# A minibinder against a DUF6362 protein from Nisaea

Let us begin with a tryptophan. It sits on a helix of our target, a DUF6362 family protein from Nisaea, and offers a partner both a broad ring and a hydrogen-bond donor. Around it lie leucines, a phenylalanine and another tryptophan, with charged residues at the margins.

The target sequence, possibly one domain of the full protein, is: MTSTQIVPDPKWIKHYLKEAADTLHRLPRAYGKARLTAWPDVAQNSFAHEMSPGRTRPASPSPAAIDRLDESLGWMFACDQEQRIVVWARACGVAWRKLEDIDGRSHVTLRRIEDRGLAAIRDRLRKTPPPHVFRRPD

Our starting point is an 82-residue helical minibinder: MKKKKEKKVEKKLEELYKLLEEFKEVIKKLPDSNFGDIEFLMNLMRVLEYRVERIKKTGKVDPSVNKNIKIYKKFLEEIRKQ

Backbone model:
């Protein structure tokens, strides 16, 4: 049994947040309520671009991917409100230029917010290491 | 008996439905300016709804579901205090 403890860096965290966003978009839409009509088109536009008609979609995500998605969404509890917005939008593939248009602040400011959010997630993961469904760095 | 397993699954589904209603209540009360938290909670609801559908299809409750319910209830309590 390895005794080495994984200390995820921000690149590792971003990788799995991007995977989580992809997994989430593969799930059947549980839409019932139009609560998102006031929500920025950020996620919808990003989703539409990634879901281009010429793209073949794989089958439903694996149980392991769902477990990783669920854990990754739980990481977002470590972020404050604005950090959560920026970190998640970037995980969904939203360009910095588009975030600037929606938020009104420069991408430099938004990058700093993303960095703080990733640091908060890293601090959480130092206290509660990621479960085995996540691969260790080699 | 099979009735014992079905009752256990039904009880868990009822618990998950109640949790989904708690998410809806919290989202309803959040101001629109807090759209990051709203999106976050809605994403958690999508995963929970997926797990409900898998439980209905398979007749089995994954052990990870219980851990997630506890974490989500704690988070909802923290948001309610804000």
């Amino acid at each position: 049994m390895t005794s080495t403890q994984i200390v995820p860096d921000p690149k590792w965290i971003k990788h799995y947040l991007k995977e989580a966003a992809d997994t989430l978009h593969r799930l059947p839409r549980a839409y019932g309520k139009a609560r998102l009509t006031a929500w920025p088109d950020v996620a919808q536009n990003s989703f539409a671009h990634e879901m281009s008609p010429g793209r073949t979609r794989p089958a439903s995500p694996s149980p392991a991917a769902i477990d990783r998605l669920d854990e990754s969404l739980g990481w977002m509890f470590a972020c404050d409100q604005e950090q959560r917005i920026v970190v998640w939008a970037r995980a969904c593939g939203v360009a910095w230029r588009k975030l600037e248009d929606i938020d009104g602040r420069s991408h430099v400011t938004l990058r700093r917010i993303e960095d703080r959010g990733l640091a908060a997630i890293r601090d959480r993961l130092r206290k509660t290491p990621p479960p085995h469904v996540f691969r260790r760095p080699d | 008996m099979k009735k014992k397993k079905e009752k256990k699954v039904e009880k868990k589904l009822e618990e998950l439905y109640k949790l989904l209603e708690e998410f809806k209540e919290v989202i309803k009360k959040l101001p629109d300016s807090n759209f990051g938290d709203i999106e976050f909670l809605m994403n958690l609801m999508r995963v929970l709804e997926y797990r409900v559908e898998r439980i209905k299809k398979t007749g089995k409750v994954d052990p990870s579901v219980n851990k997630n319910i506890k974490i989500y209830k704690k988070f909802l309590e923290e948001i309610r205090k804000q």

The structures and all effects on binding come from a predictive model, not from experiments.

That tryptophan is the target's W88. The binder lays its second helix across the site, while its third helix reaches the target's D70 and F77. Each candidate is made from the best design so far, the parent, and compared with it.

## The tryptophans and the R35 flank

Our first candidate, E39→M, is predicted to be tolerated, ranking about level with the parent. The binder's glutamate, on helix 2, rests against the target's W39 and hydrogen-bonds to W88. Methionine gives up that bond but touches both rings, so nonpolar contact may compensate. The parent stays.

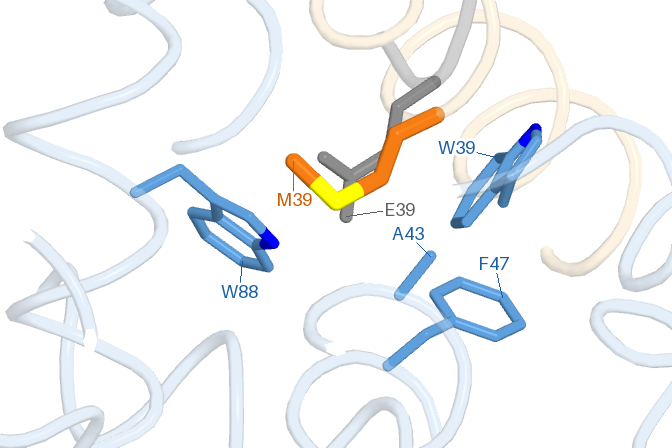
E39→M beside the target's W39 and W88, with the old side chain gray, the new one orange and target residues blue. These views use one predicted model apiece and draw its polar contacts as dashes; only those that persist from model to model count as bonds in the text.

L30→K, in the loop after the binder's first helix, brings no predicted gain or loss. Leucine and lysine both hydrogen-bond to the target's R35 through the backbone, which probably explains why the side chain matters little. Some packing is lost elsewhere, and we leave this swap behind.

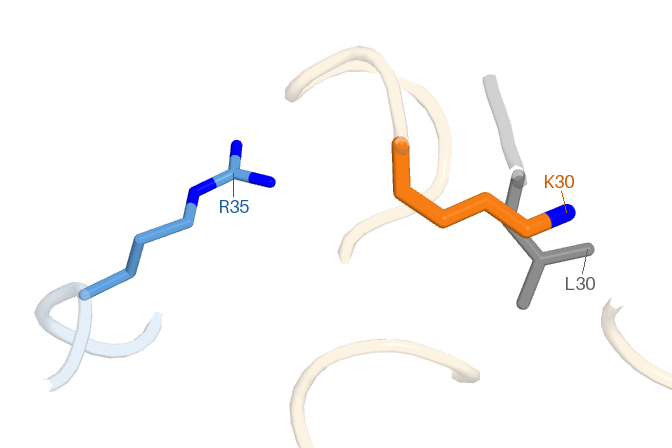
L30→K next to the target's R35.

With E39→D + R46→Y + F75→M, the ranking again holds steady and the parent stays. Aspartate keeps contact with the target's W39 but loses W88. Tyrosine trades arginine's hydrogen bonds to the target's L24 and L27 backbone for contacts along the loop at R29, Y31 and G32. Methionine, on helix 3, still meets the target's F77. The binder also loses polar links to R35, so gains and losses may cancel.

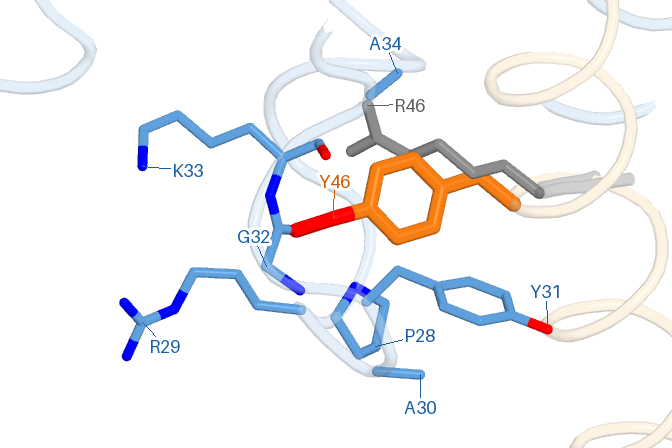
R46→Y along the target's loop from P28 to A34.

## Along the binder's second helix

Y50→G is predicted to be damaging. The binder's tyrosine lies against the target's L27 and I66, and without it the model cannot place the binder reliably. Glycine removes the whole side chain and also tends to destabilize helices, so lost packing, a looser helix or both could be responsible. We keep the tyrosine.

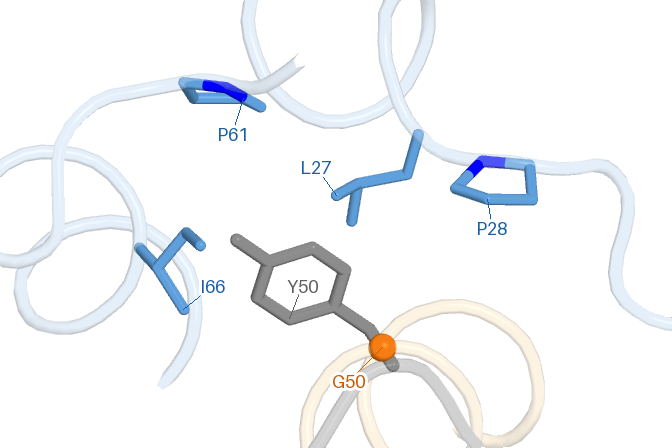
Y50→G near the target's L27, P28, P61 and I66.

M42→F leaves predicted affinity about where it was. The binder's methionine fits against the target's R35 and L36, whereas the stiffer phenylalanine only grazes R35. That thinner contact carries no clear penalty, but there is no gain to carry forward.

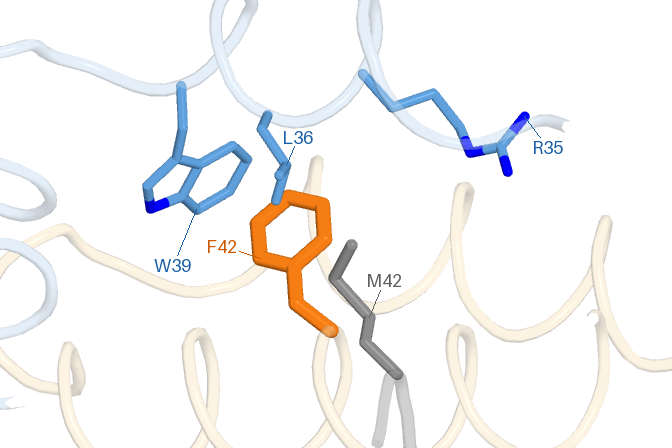
M42→F with the target's R35, L36 and W39.

The candidate D37→L + E39→Q + Y72→S ranks alongside the parent, which stays. Leucine exchanges a salt bridge with the target's R84 for contact with Q81 and I85. Glutamine sits against the target's W39 and F47, and serine abandons tyrosine's hold on D70 and F77. The whole binder shifts, so an unchanged ranking need not mean that each swap is neutral.

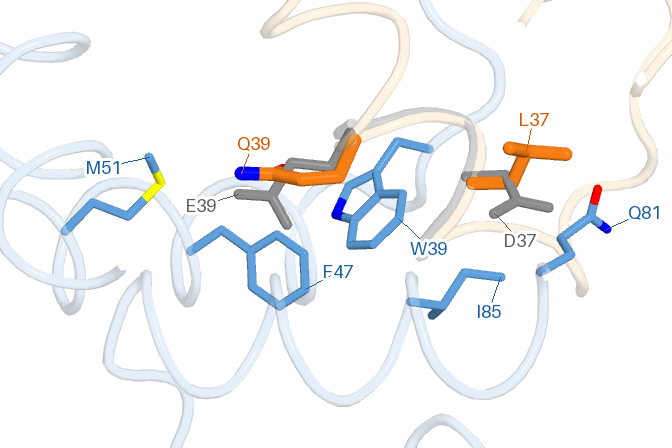
E39→Q and D37→L near the target's W39, F47, Q81 and I85, with the old binder laid onto the new pose.

For E39→K + R46→F + I71→T, the result is a predicted loss. The parent uses these positions to reach the target's tryptophans, the L24 region and F77, respectively. The swaps reverse a charge, remove hydrogen-bond donors and shrink a nonpolar side chain. With no dependable pose to inspect, we cannot say which matters, and none is kept.

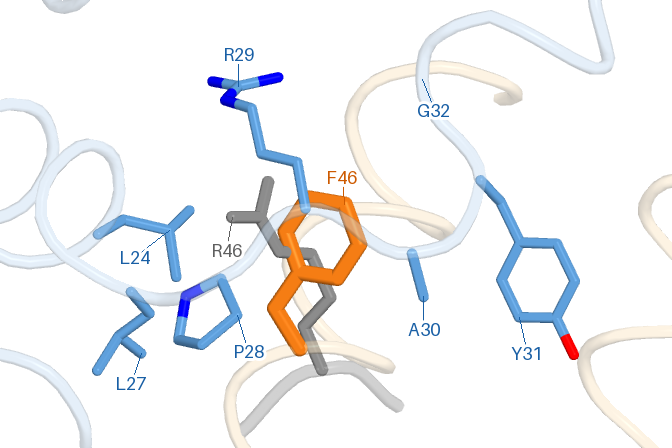
R46→F beside the target's L24 and residues L27 to G32.

E39→Q + N43→H + R46→I ranks better and becomes the parent. Glutamine hydrogen-bonds to the target's W39. Histidine keeps asparagine's contact with the target's L24 and also reaches W88, both lying against it and hydrogen-bonding to it. Isoleucine gives up arginine's backbone bonds, settles on the target's L24 and L27, and removes a positive charge near R29. These changes plausibly suit a largely nonpolar surface, but the credit belongs to the group.

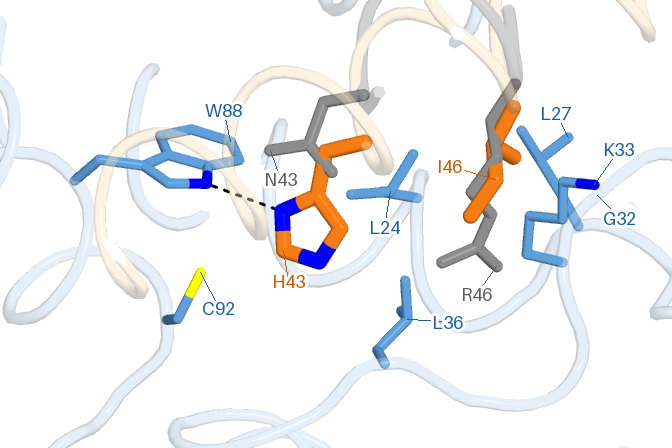
R46→I and N43→H among the target's L24, L27, L36 and W88.

Now D37→L comes alone, and predicted affinity rises. In this parent, the binder's aspartate hydrogen-bonds to the target's Q81 and pairs with R84, while leucine merely brushes Q81 and I85. The contacts do not explain the gain, although leucine may favor the helix or cost less to shield from water. We carry it forward.

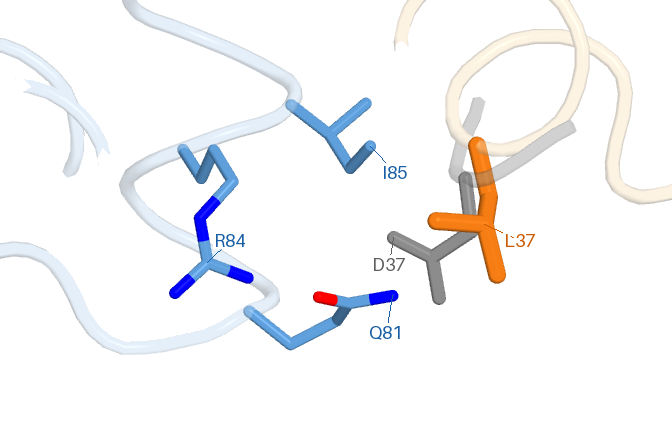
D37→L beside the target's Q81, R84 and I85.

## The flanks and the F77 patch

I27→M + G36→R + M42→K makes the design far less likely to bind, by the model. Position 27, on helix 1, loses its faint contact with the target's R35, and the new arginine reaches I85 and V94 as the binder moves. Lysine holds none of methionine's contacts with the target's G32, R35 and L36. Charge near R35, or bulk replacing glycine, could be at fault. The parent stays.

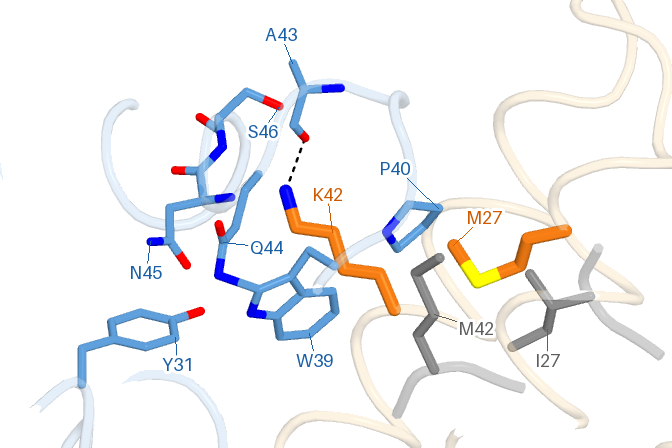
M42→K and I27→M, with target residues including Y31, W39 and P40.

K28→L + L30→I + Y72→D gives a large predicted loss and is set aside. The new leucine and isoleucine both make backbone hydrogen bonds to the target's R35. On helix 3, however, aspartate loses tyrosine's contact with the target's F77, and the binder's F40 loses it too. An acid seems poorly suited to this ring and the nearby D70, though that swap is not isolated.

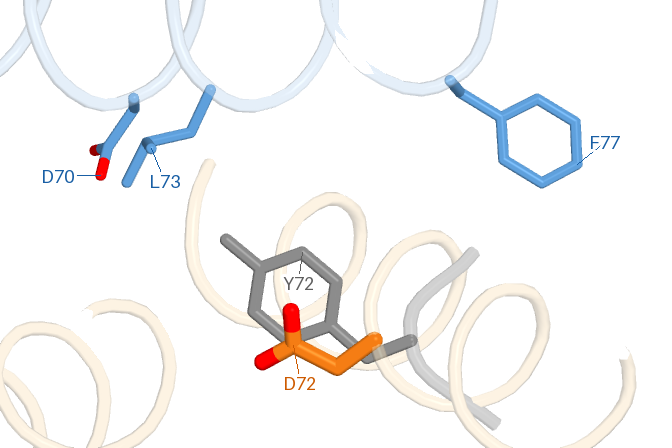
Y72→D facing the target's D70, L73 and F77.

## The middle of the interface

Predicted affinity falls sharply with F40→W + H43→L + I46→L. In the parent, F40 nestles among the target's M76, F77, R84 and W88, H43 bonds to W88, and I46 covers L24, L27 and R29. The candidate has no trustworthy placement and is dropped. Tryptophan may be too large, and leucine cannot replace histidine's hydrogen bond, but these causes remain unseparated.

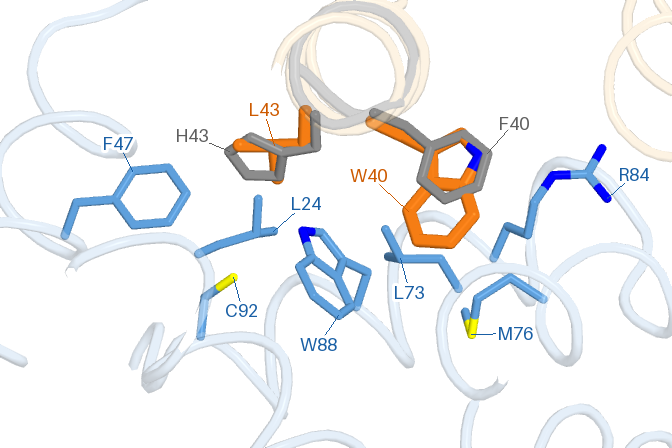
F40→W and H43→L among the target's L24, L73, M76, R84 and W88.

I46→Y + V47→I + N68→V also ranks far worse. Tyrosine keeps only the target's L24 from isoleucine's contacts. The larger residue at 47 adds L24 and L73 to L69, and valine lies against the target's D70, which asparagine only grazed. Meanwhile the binder's F40 and Y72 lose F77, perhaps because added bulk disturbs the fit. Tyrosine at 46 was tolerated in earlier company, so context may matter. The parent stays.

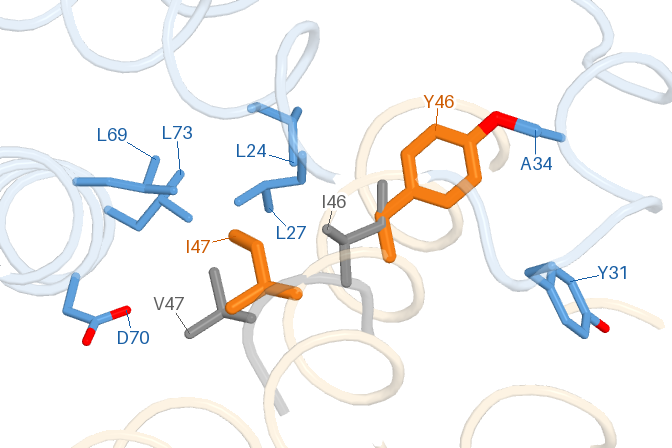
I46→Y and V47→I near the target's L24, L27, L69 and L73.

The model finds M42→L + L44→M + S64→K less likely to bind, so we drop it. Position 42 leaves the target's G32, R35 and L36 for W39, and position 44 moves from L73 to F77. Lysine replaces serine's hydrogen bond to the target's D70 with a salt bridge to D67. Every new residue finds a partner, yet together they apparently fit less well.

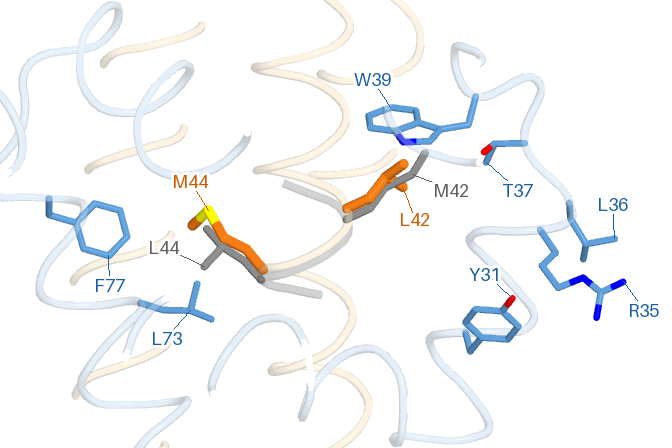
M42→L and L44→M, with the target's R35, L36, W39, L73 and F77.

K24→A + F35→L + M45→D is predicted to be tolerated, without displacing the parent. The binder's positions 24 and 45 both let go of the target's Y31, and the aspartate pairs with R35 and touches W39. Leucine meets the target's V42, where phenylalanine met W39 and I102. The binder sits differently, and its new salt bridges may offset the lost packing.

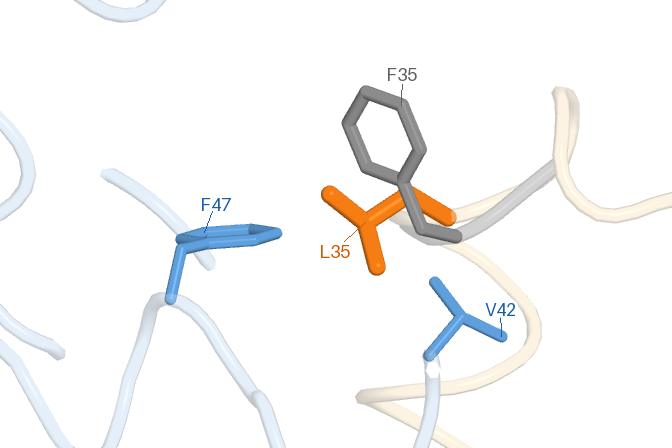
F35→L near the target's V42 and F47, with the old binder laid onto the new pose.

## The acidic edge

R51→H is predicted to be advantageous, and it gives us a new parent. Late in the binder's second helix, arginine forms salt bridges with the target's D67 and D70. Histidine instead hydrogen-bonds to D70, and the binder's S64 gains contact with that same aspartate. A shorter, less flexible side chain may fit this edge better, even without the charge pairing.

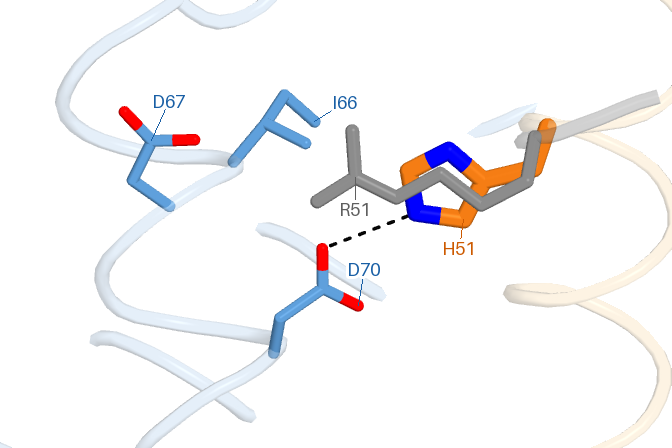
R51→H beside the target's I66, D67 and D70.

K67→I, on helix 3, ranks worse and is not kept. The binder's lysine forms a salt bridge with the target's E71, while isoleucine finds no lasting partner. Losing that pairing is the simplest explanation, although more distant contacts with the target's R35 and G32 also disappear.

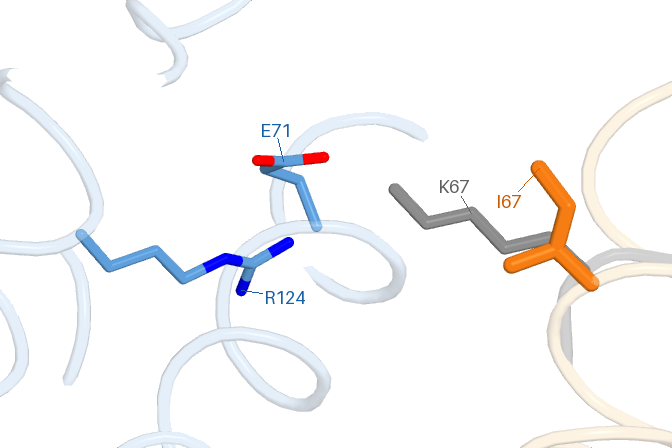
K67→I near the target's E71 and R124.

## The whole interface

The best design carries D37→L + E39→Q + N43→H + R46→I + R51→H. It ranks far better than the start, and the model is confident of its interface.

Its sequence is: MKKKKEKKVEKKLEELYKLLEEFKEVIKKLPDSNFGLIQFLMHLMIVLEYHVERIKKTGKVDPSVNKNIKIYKKFLEEIRKQ

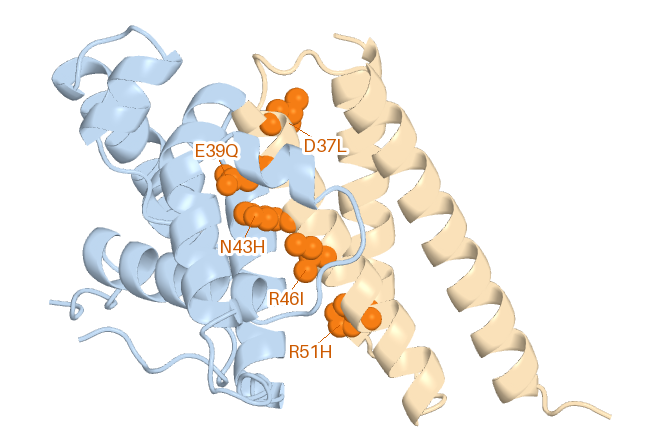
The final complex, with the target pale blue, the binder pale orange and side chains that differ from the start as orange spheres.

So what does this target want? The predictions favor a helix with a closely fitted nonpolar face. The binder's F40 sits by the target's F77 and W88, its L44 and V47 cover L73 and L69, and its I46 and Y50 cover L27 and its neighbors. From helix 3, I71, Y72 and F75 gather around the target's F77. Y50 has the most direct support, since its swap was made alone.

Near the target's tryptophans, the model favors neutral hydrogen-bonding residues, Q39 and H43, as a package with I46. At binder position 37 it prefers leucine to aspartate in that setting. Along the target's acidic edge it favors histidine at binder position 51, facing D70, and lysine at 67, facing E71. Salt bridges therefore need judging individually. Binder positions 30, 39 and 42 each tolerate a lone swap in the starting design.

The predictions argue against glycine at binder position 50 and isoleucine at 67. More tentatively, because the swaps came in groups, they discourage extra bulk at 40, 46 and 47, and new charges at 36, 42 and 72.